Designing a nanobody against a Nudix hydrolase domain

How do we cover a surface where greasy methionine and isoleucine side chains sit beside charged groups and exposed backbone? The former favor burial, while the latter need partners to replace the water they lose. Our target is a Nudix hydrolase domain-containing protein from Pseudomonadota, and our binder is a nanobody. Every structure and binding outcome here comes from computation, and none has been measured.

Target: MATVGVKAMIINDKSEILLVKHTYMSGWHLPGGGVEPGETPKTAIIREIREETGIAVQGEPHLFAIYTHQIMGASDYPMLYIVKDFMSMAKAKLCSEIAKAQWFHVQDLPADITESTQLRIKEYLEGLPPAERW

Starting nanobody: QVKLEESGGGLVQAGGSLRLSCAASGRTFGIIAMGWFRQTPGKERELVAAITWSDGTTHYADSVKGRFTISRDNAKSTVYLQMNSLKPEDTAVYYCAATQPSQDSFYWGPGTQVTVSS

Modelled complex:
Amino acid sequence: MATVGVKAMIINDKSEILLVKHTYMSGWHLPGGGVEPGETPKTAIIREIREETGIAVQGEPHLFAIYTHQIMGASDYPMLYIVKDFMSMAKAKLCSEIAKAQWFHVQDLPADITESTQLRIKEYLEGLPPAERW
Amino acid sequence: QVKLEESGGGLVQAGGSLRLSCAASGRTFGIIAMGWFRQTPGKERELVAAITWSDGTTHYADSVKGRFTISRDNAKSTVYLQMNSLKPEDTAVYYCAATQPSQDSFYWGPGTQVTVSS
Repeated sequence: MATVGVKAMIINDKSEILLVKHTYMSGWHLPGGGVEPGETPKTAIIREIREETGIAVQGEPHLFAIYTHQIMGASDYPMLYIVKDFMSMAKAKLCSEIAKAQWFHVQDLPADITESTQLRIKEYLEGLPPAERW
Repeated sequence: QVKLEESGGGLVQAGGSLRLSCAASGRTFGIIAMGWFRQTPGKERELVAAITWSDGTTHYADSVKGRFTISRDNAKSTVYLQMNSLKPEDTAVYYCAATQPSQDSFYWGPGTQVTVSS
């Protein structure tokens, strides 16, 4: 059984990327989650971004790449979206799974960023061909 | 969020057995795999055993094959690690881990100490 998921690289005009940290997970990573049955990937990423960060996506998220990710023997296929057109709502609450959401300048990423997140940011910023694996 | 709590660790003589349990609570739907890692001082965590949630497929580190058995109770969102024929080199902190789709990292439990004396 395979699953599909969505991840968002949300980039503002100050060259900052929005990262999240979950309460019981280590490291800073991109917002995202699983695609629910019957849900389109675009709907899923818009939903996940609002739930985890409180941001309302405007315009069209851009699909950058689809990856293969095997994790503890399970197969998952993350789809990475680039989001540059959005509105920040007043102090977001909510999803109790998220301990923090914070903007980081691309030249000042946190030391405890996950390796996969760092690699995806590098691929996008440097115009490299996307990797096949997450 | 998913919270993991391990139990069953302790001190045991070489050749003995222990059974570890890990209960998941919170938003446990969507878990696709759970497993056990172990860590000794000065080393990175290593995967010991994992089980997929949908079909029960298992994976074991070579060092524990034939001695350890992972199992699950999906109704209780719980995994078990039966550890038989224990050796002093199995001494470590054992961590339960869980994952959901498109996660960069695992949910981790706080760990339980297993000490195997000769």

Numbering runs sequentially along each chain, without an antibody scheme. Residues belong to the binder unless assigned to the target.

1. In CDR3, A97 grazes target M72, and T99 rests against target I71 and M72. Does A97Y/T99N cost us anything in binding? Yes, predicted binding falls sharply. No reliable pose emerges, so we can only suspect crowding by tyrosine or a poor match between polar asparagine and this greasy patch. We keep the starting design.

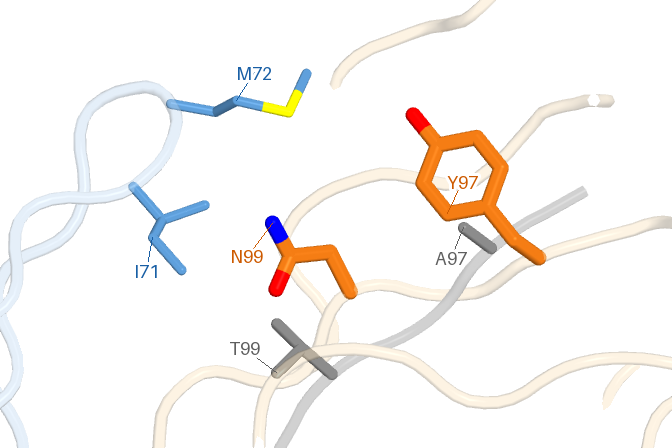
A97Y/T99N beside target I71 and M72, with old side chains gray, new ones orange and target residues blue. Here and below, any dashes link polar atoms that lie close in one sampled model; the text goes by what most predictions agree on, which may be fewer bonds.

2. F29 in CDR1 makes no lasting contact, while S105 in CDR3 touches target M25 and hydrogen-bonds to target S26. Is binding preserved, improved or reduced following F29S/S105G? Preserved, the model says. S29 also makes no steady contact, and G105 only brushes target M25, which Y107 stops packing against. The serine's hydrogen bonds appear dispensable, but we adopt neither change.

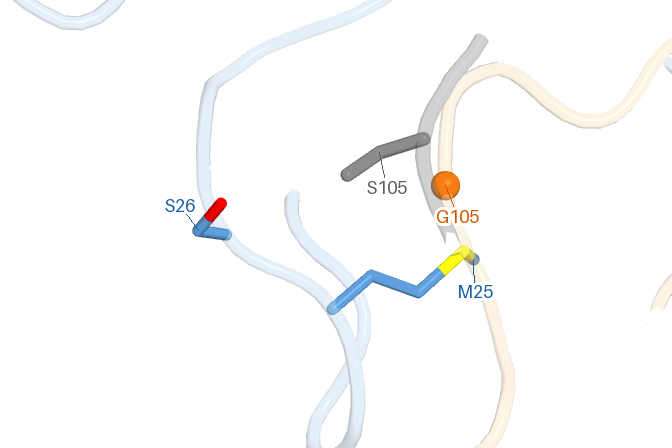
S105G with target M25 and S26.

3. Return to T99, lying against target I71 and M72. Is it true that T99Y would leave binding unaffected? No, predicted binding rises. Tyrosine lies against target H69 and I71, and framework F37 now reaches target M72, although Q1 lets go of target E97. A broad ring probably covers the histidine and isoleucine better than threonine can. This becomes the best design so far.

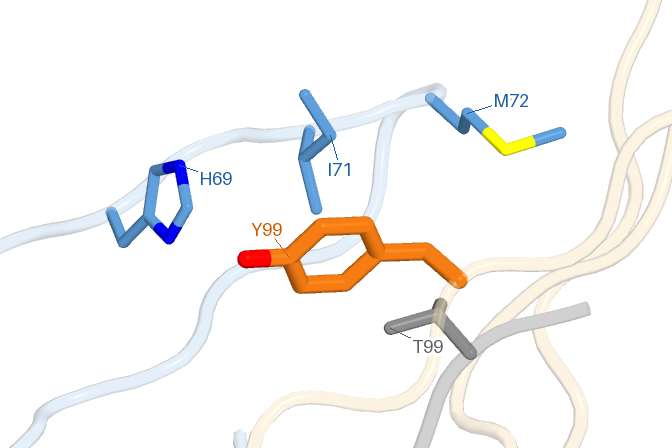
T99Y with target H69, I71 and M72.

4. S54 in CDR2 touches target M1, and F106 in CDR3 leans on target I71 and M72. Is S54F/F106W worse at binding than the best design so far? Yes, it is predicted to be far worse, and the complex cannot be placed with confidence. Tryptophan may be too large here, though either change could be responsible. We discard both.

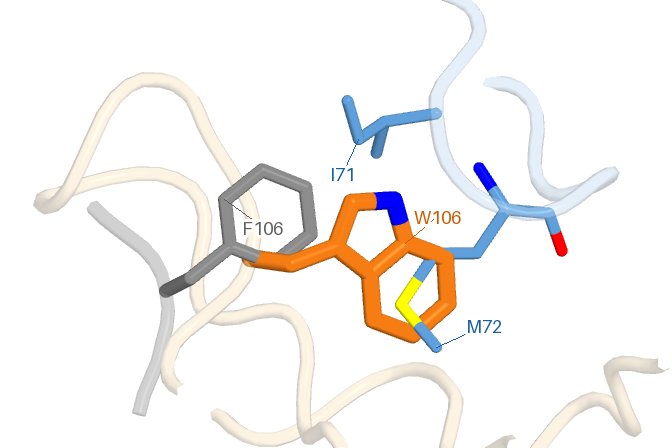
F106W, laid onto the earlier design's pose, with target I71 and M72.

5. T52 in CDR2 contacts target A74, and Y99 covers target H69 and I71. Does T52S/Y99V cost us any binding? Yes, some is lost in the prediction. S52 has no steady partner, V99 meets target I71 and M72, and F37 loses that methionine. Giving up the ring plausibly undoes the earlier gain, though threonine's missing methyl may also matter. We retain T52 and Y99.

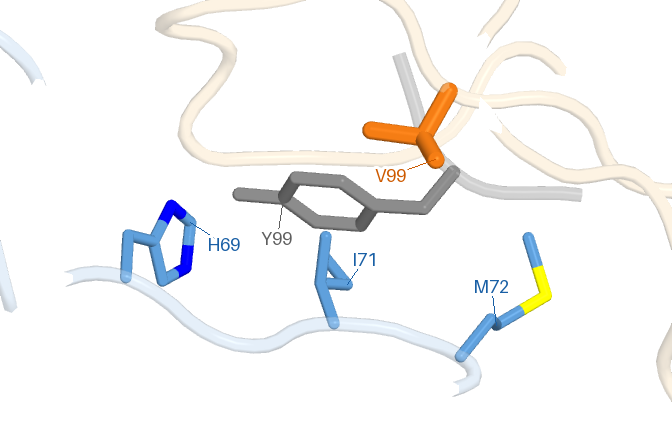
Y99V with target H69, I71 and M72.

6. A33 in CDR1 sits against target M72, while H59 in CDR2 touches target G73 and hydrogen-bonds to its backbone. Does A33M/H59L preserve, improve or reduce binding? It greatly reduces modelled binding, leaving no trustworthy pose. Methionine may overfill alanine's space, and leucine's side chain cannot supply that hydrogen bond. Neither change stays.

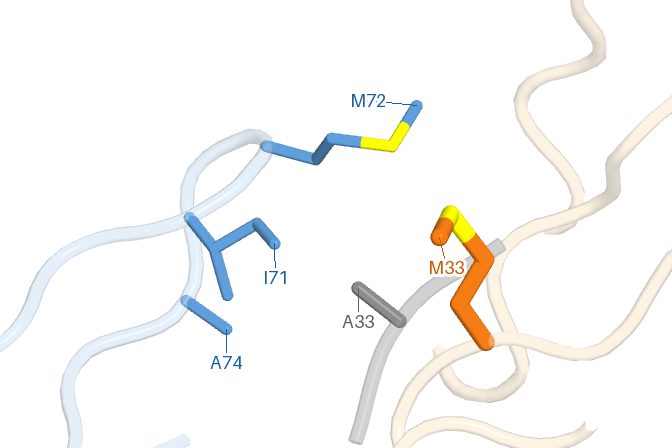
A33M with target I71, M72 and A74.

7. In CDR3, P101 touches target D76 and bonds through its backbone to target K7. D104 lies against target H29 and T114 and hydrogen-bonds to target T114, S116 and W134. Would P101Y/D104G leave binding unaffected? No, computed binding drops steeply, with no dependable pose. Losing proline's rigidity, aspartate's polar network or both could unseat the loop. We keep both original residues.

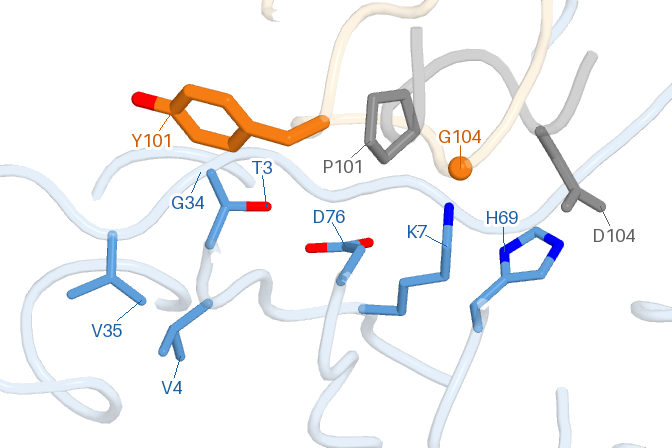
P101Y/D104G with target T3, K7, G34, H69 and D76.

8. S102 in CDR3 only skims target K7, H29, L30, G32 and G33, while F106 rests on target I71 and M72. Is S102G/F106V a worse binder than the best design so far? No, it is predicted to be far better. The G102 backbone hydrogen-bonds to target K7 and D76, and V106 keeps both hydrophobic partners. A97 settles against target M72, and Y99 gains a hydrogen bond to target H69. Smaller residues may let the loop seat more closely, though we cannot divide the credit. We carry both forward alongside Y99.

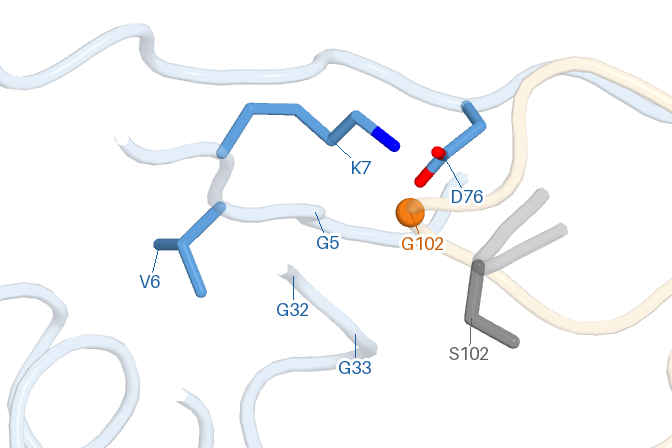
S102G with target G5, V6, K7, G32, G33 and D76.

9. G35 in CDR1 scarcely reaches target M72. Do we pay anything in binding for G35S? Yes, the predicted loss is large. Serine and A33 now contact that methionine, but F37 and A50 lose it, and H59 leaves target G73. Glycine apparently provides room that lets the methionine nestle among its other partners. We keep G35.

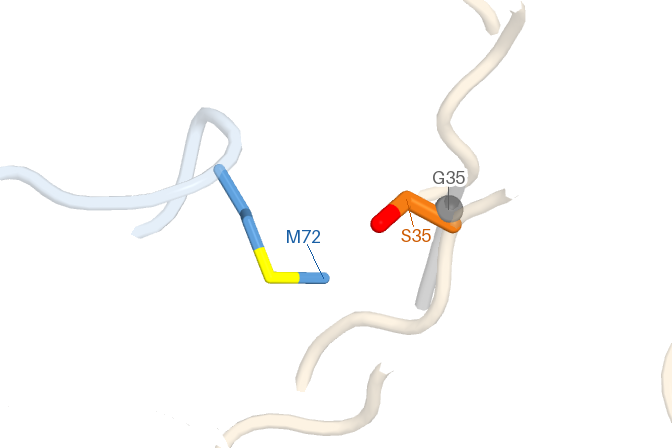
G35S with target M72.

10. Y99 covers target H69 and I71 and hydrogen-bonds to target H69 and D76, while the G102 backbone bonds to target K7 and D76. Is binding preserved, improved or reduced after Y99T/G102S? Much reduced, by prediction. T99 meets target I71 and M72, and S102 keeps the backbone bonds while adding contacts with target G5, V6, K7 and G33. Yet P101 and Q103 lose backbone bonds to target G34 and H69, respectively, suggesting a less favorable loop position. We reject this double reversal.

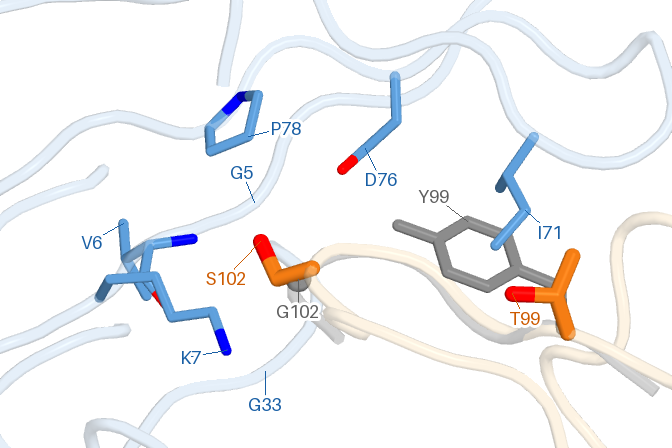
Y99T/G102S with target G5, V6, K7, G33, I71 and D76.

11. A97 now nestles against target M72. Is it true that A97I would make no difference to binding? No, expected binding falls a long way. Isoleucine still touches the methionine, but, as with G35S, A33 gains that contact and F37 loses it. D104 also stops packing against target W134. Extra bulk seems to disturb the fit even when it is hydrophobic. Alanine stays.

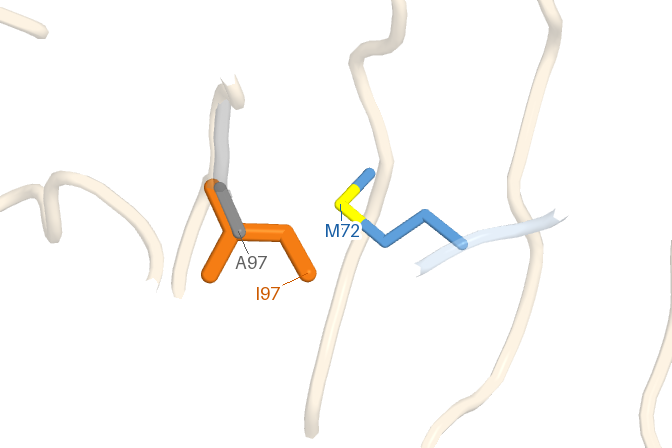
A97I with target M72.

12. Y99 engages target H69, I71 and D76, and V106 contacts target I71 and M72. Does Y99S/V106G bind worse than the best design so far? Yes, far worse in the model. S99 retains only target I71, G106 just grazes target M25 and I71, and D104 loses packing against target H29 and T114. Together the changes probably remove too much nonpolar surface, and we take neither.

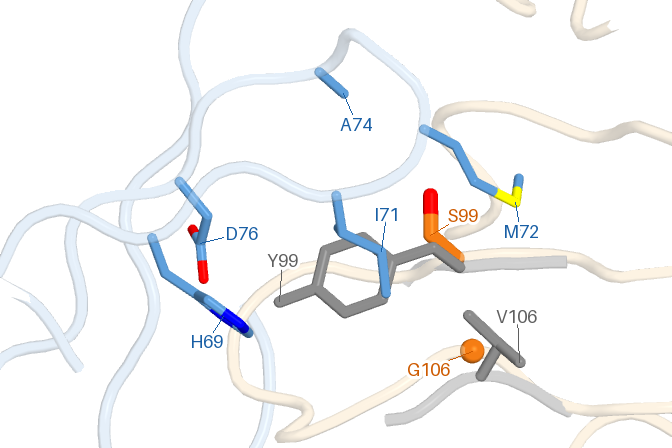
Y99S/V106G with target H69, I71, M72, A74 and D76.

13. I32 in CDR1 lies against target T3 and A74, and H59 touches target G73. Does I32T/H59N cost us anything? No, predicted binding holds. T32 makes only glancing contact with the same partners, and N59 has no steady one, so these contacts seem to contribute little. The best design so far is unchanged.

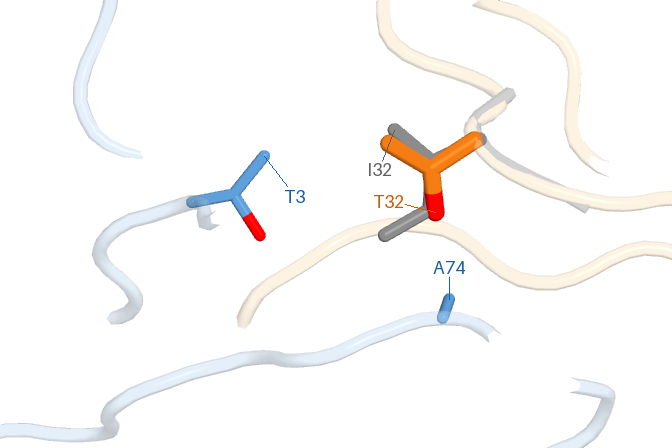
I32T with target T3 and A74.

14. Y99 offers both a ring to target H69 and I71 and hydrogen bonds to target H69 and D76. Is binding preserved, improved or reduced by Y99F? Preserved, as computed. Phenylalanine packs against all three without those hydrogen bonds, which suggests that the ring matters more than the hydroxyl. We continue with tyrosine.

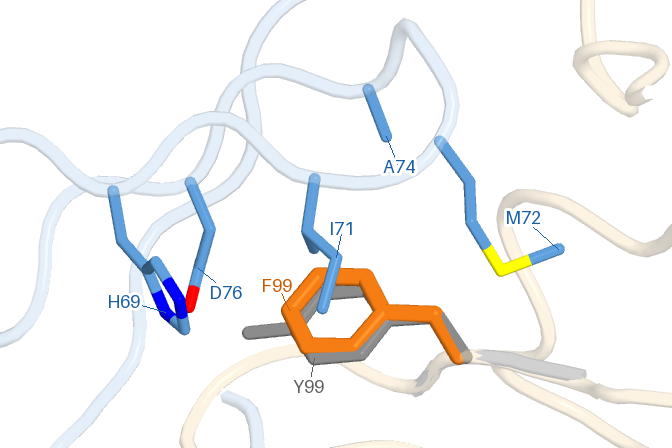
Y99F with target H69, I71, M72, A74 and D76.

15. A97 adjoins target M72, and the G102 backbone pairs with target K7 and D76. Would binding be unaffected by A97V/G102H? No, predicted binding plunges, and no credible pose remains. Crowding at 97 would agree with A97I, but histidine could also obstruct the loop's approach. We keep both small residues.

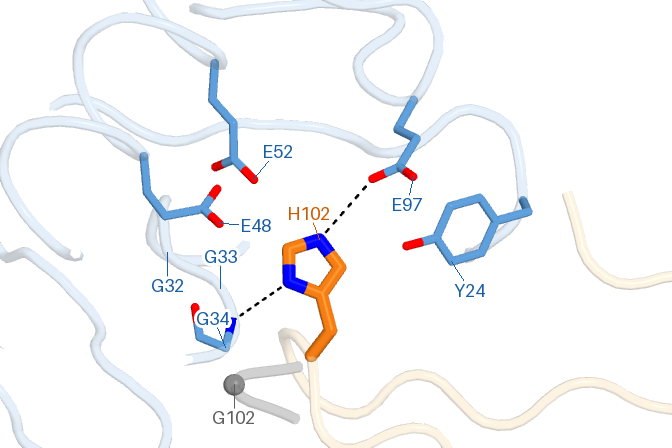
G102H with target Y24, G32, G33, G34, E48, E52 and E97.

16. S54 touches M1 at the start of the target chain. Is S54M worse at binding than the best design so far? No, the two are predicted to be about equal. Methionine contacts the same partner, so there seems to be room for a longer, flexible side chain, but no reward. Serine stays.

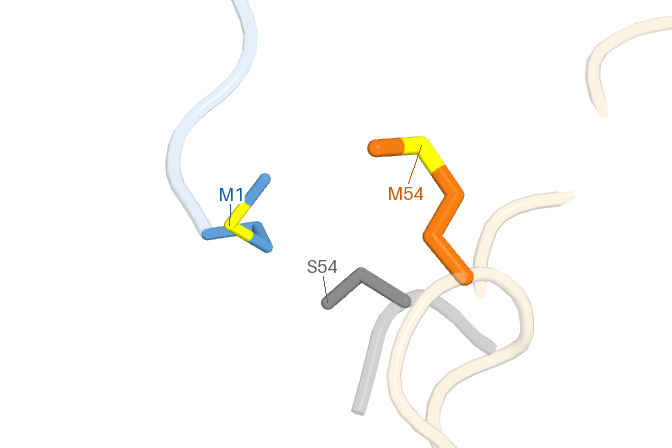
S54M with target M1.

17. Q103 in CDR3 rests on target M25 and bonds through its backbone to target H69, while V106 covers target I71 and M72. Does Q103R/V106G cost us binding? Yes, modelled binding declines. R103 keeps those contacts, adding a salt bridge to target E52 and a hydrogen bond to the backbone of target G32. However, G106 merely brushes target Y24, M25 and I71, and D104 loses target H29. Lost packing may outweigh the new polar contacts, though arginine is never tested alone. We adopt neither change.

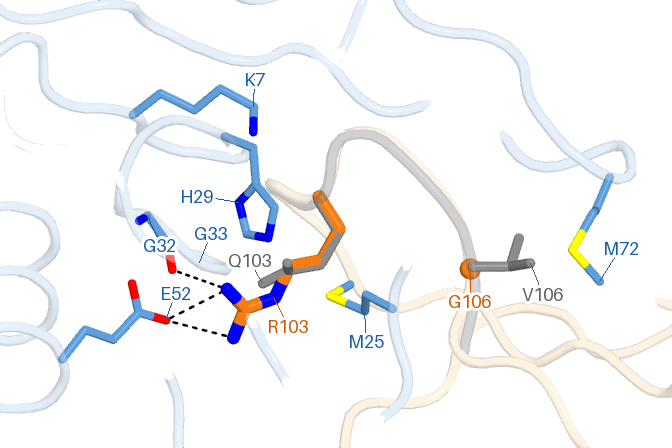
Q103R/V106G with target K7, M25, H29, G32, G33, E52 and M72.

The best design overall is design 8, carrying T99Y/S102G/F106V. It is predicted to bind far better than the starting nanobody, with a confidently modelled interface.

Final nanobody: QVKLEESGGGLVQAGGSLRLSCAASGRTFGIIAMGWFRQTPGKERELVAAITWSDGTTHYADSVKGRFTISRDNAKSTVYLQMNSLKPEDTAVYYCAAYQPGQDSVYWGPGTQVTVSS

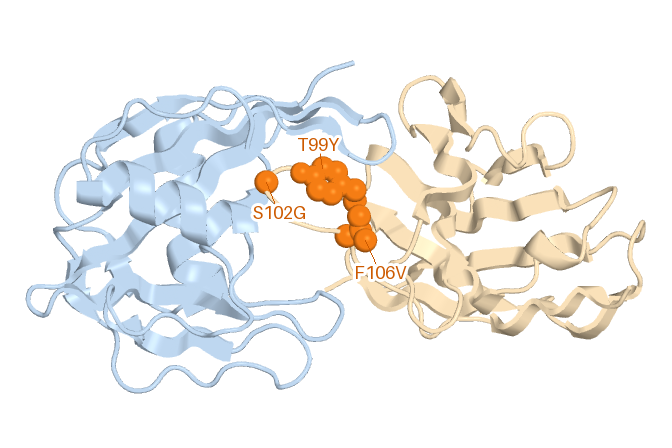
The final complex, with the target pale blue, the binder pale orange and side chains that differ from the start as orange spheres.

So what does this target want? The predictions favor an interface carried mainly by CDR3, with an aromatic ring, tyrosine or phenylalanine, at 99 against target H69 and I71. They favor glycine at 102, offering its backbone to target K7 and D76, together with a compact hydrophobic valine at 106. They also support keeping P101 and D104, although these are only changed together. In the final model, that aspartate forms a salt bridge with target K7 and hydrogen bonds with target T114, S116, T117 and W134.

Around target M72, the predictions favor small residues at 35 and 97, apparently leaving room for it to reach F37 and A50. Positions 29, 32 and 105 tolerate the changes tried, as do 54 with methionine and 59 with asparagine. The things to avoid are added bulk around target M72, stripping side chains away from target I71, and assuming that more contacts must mean stronger predicted binding.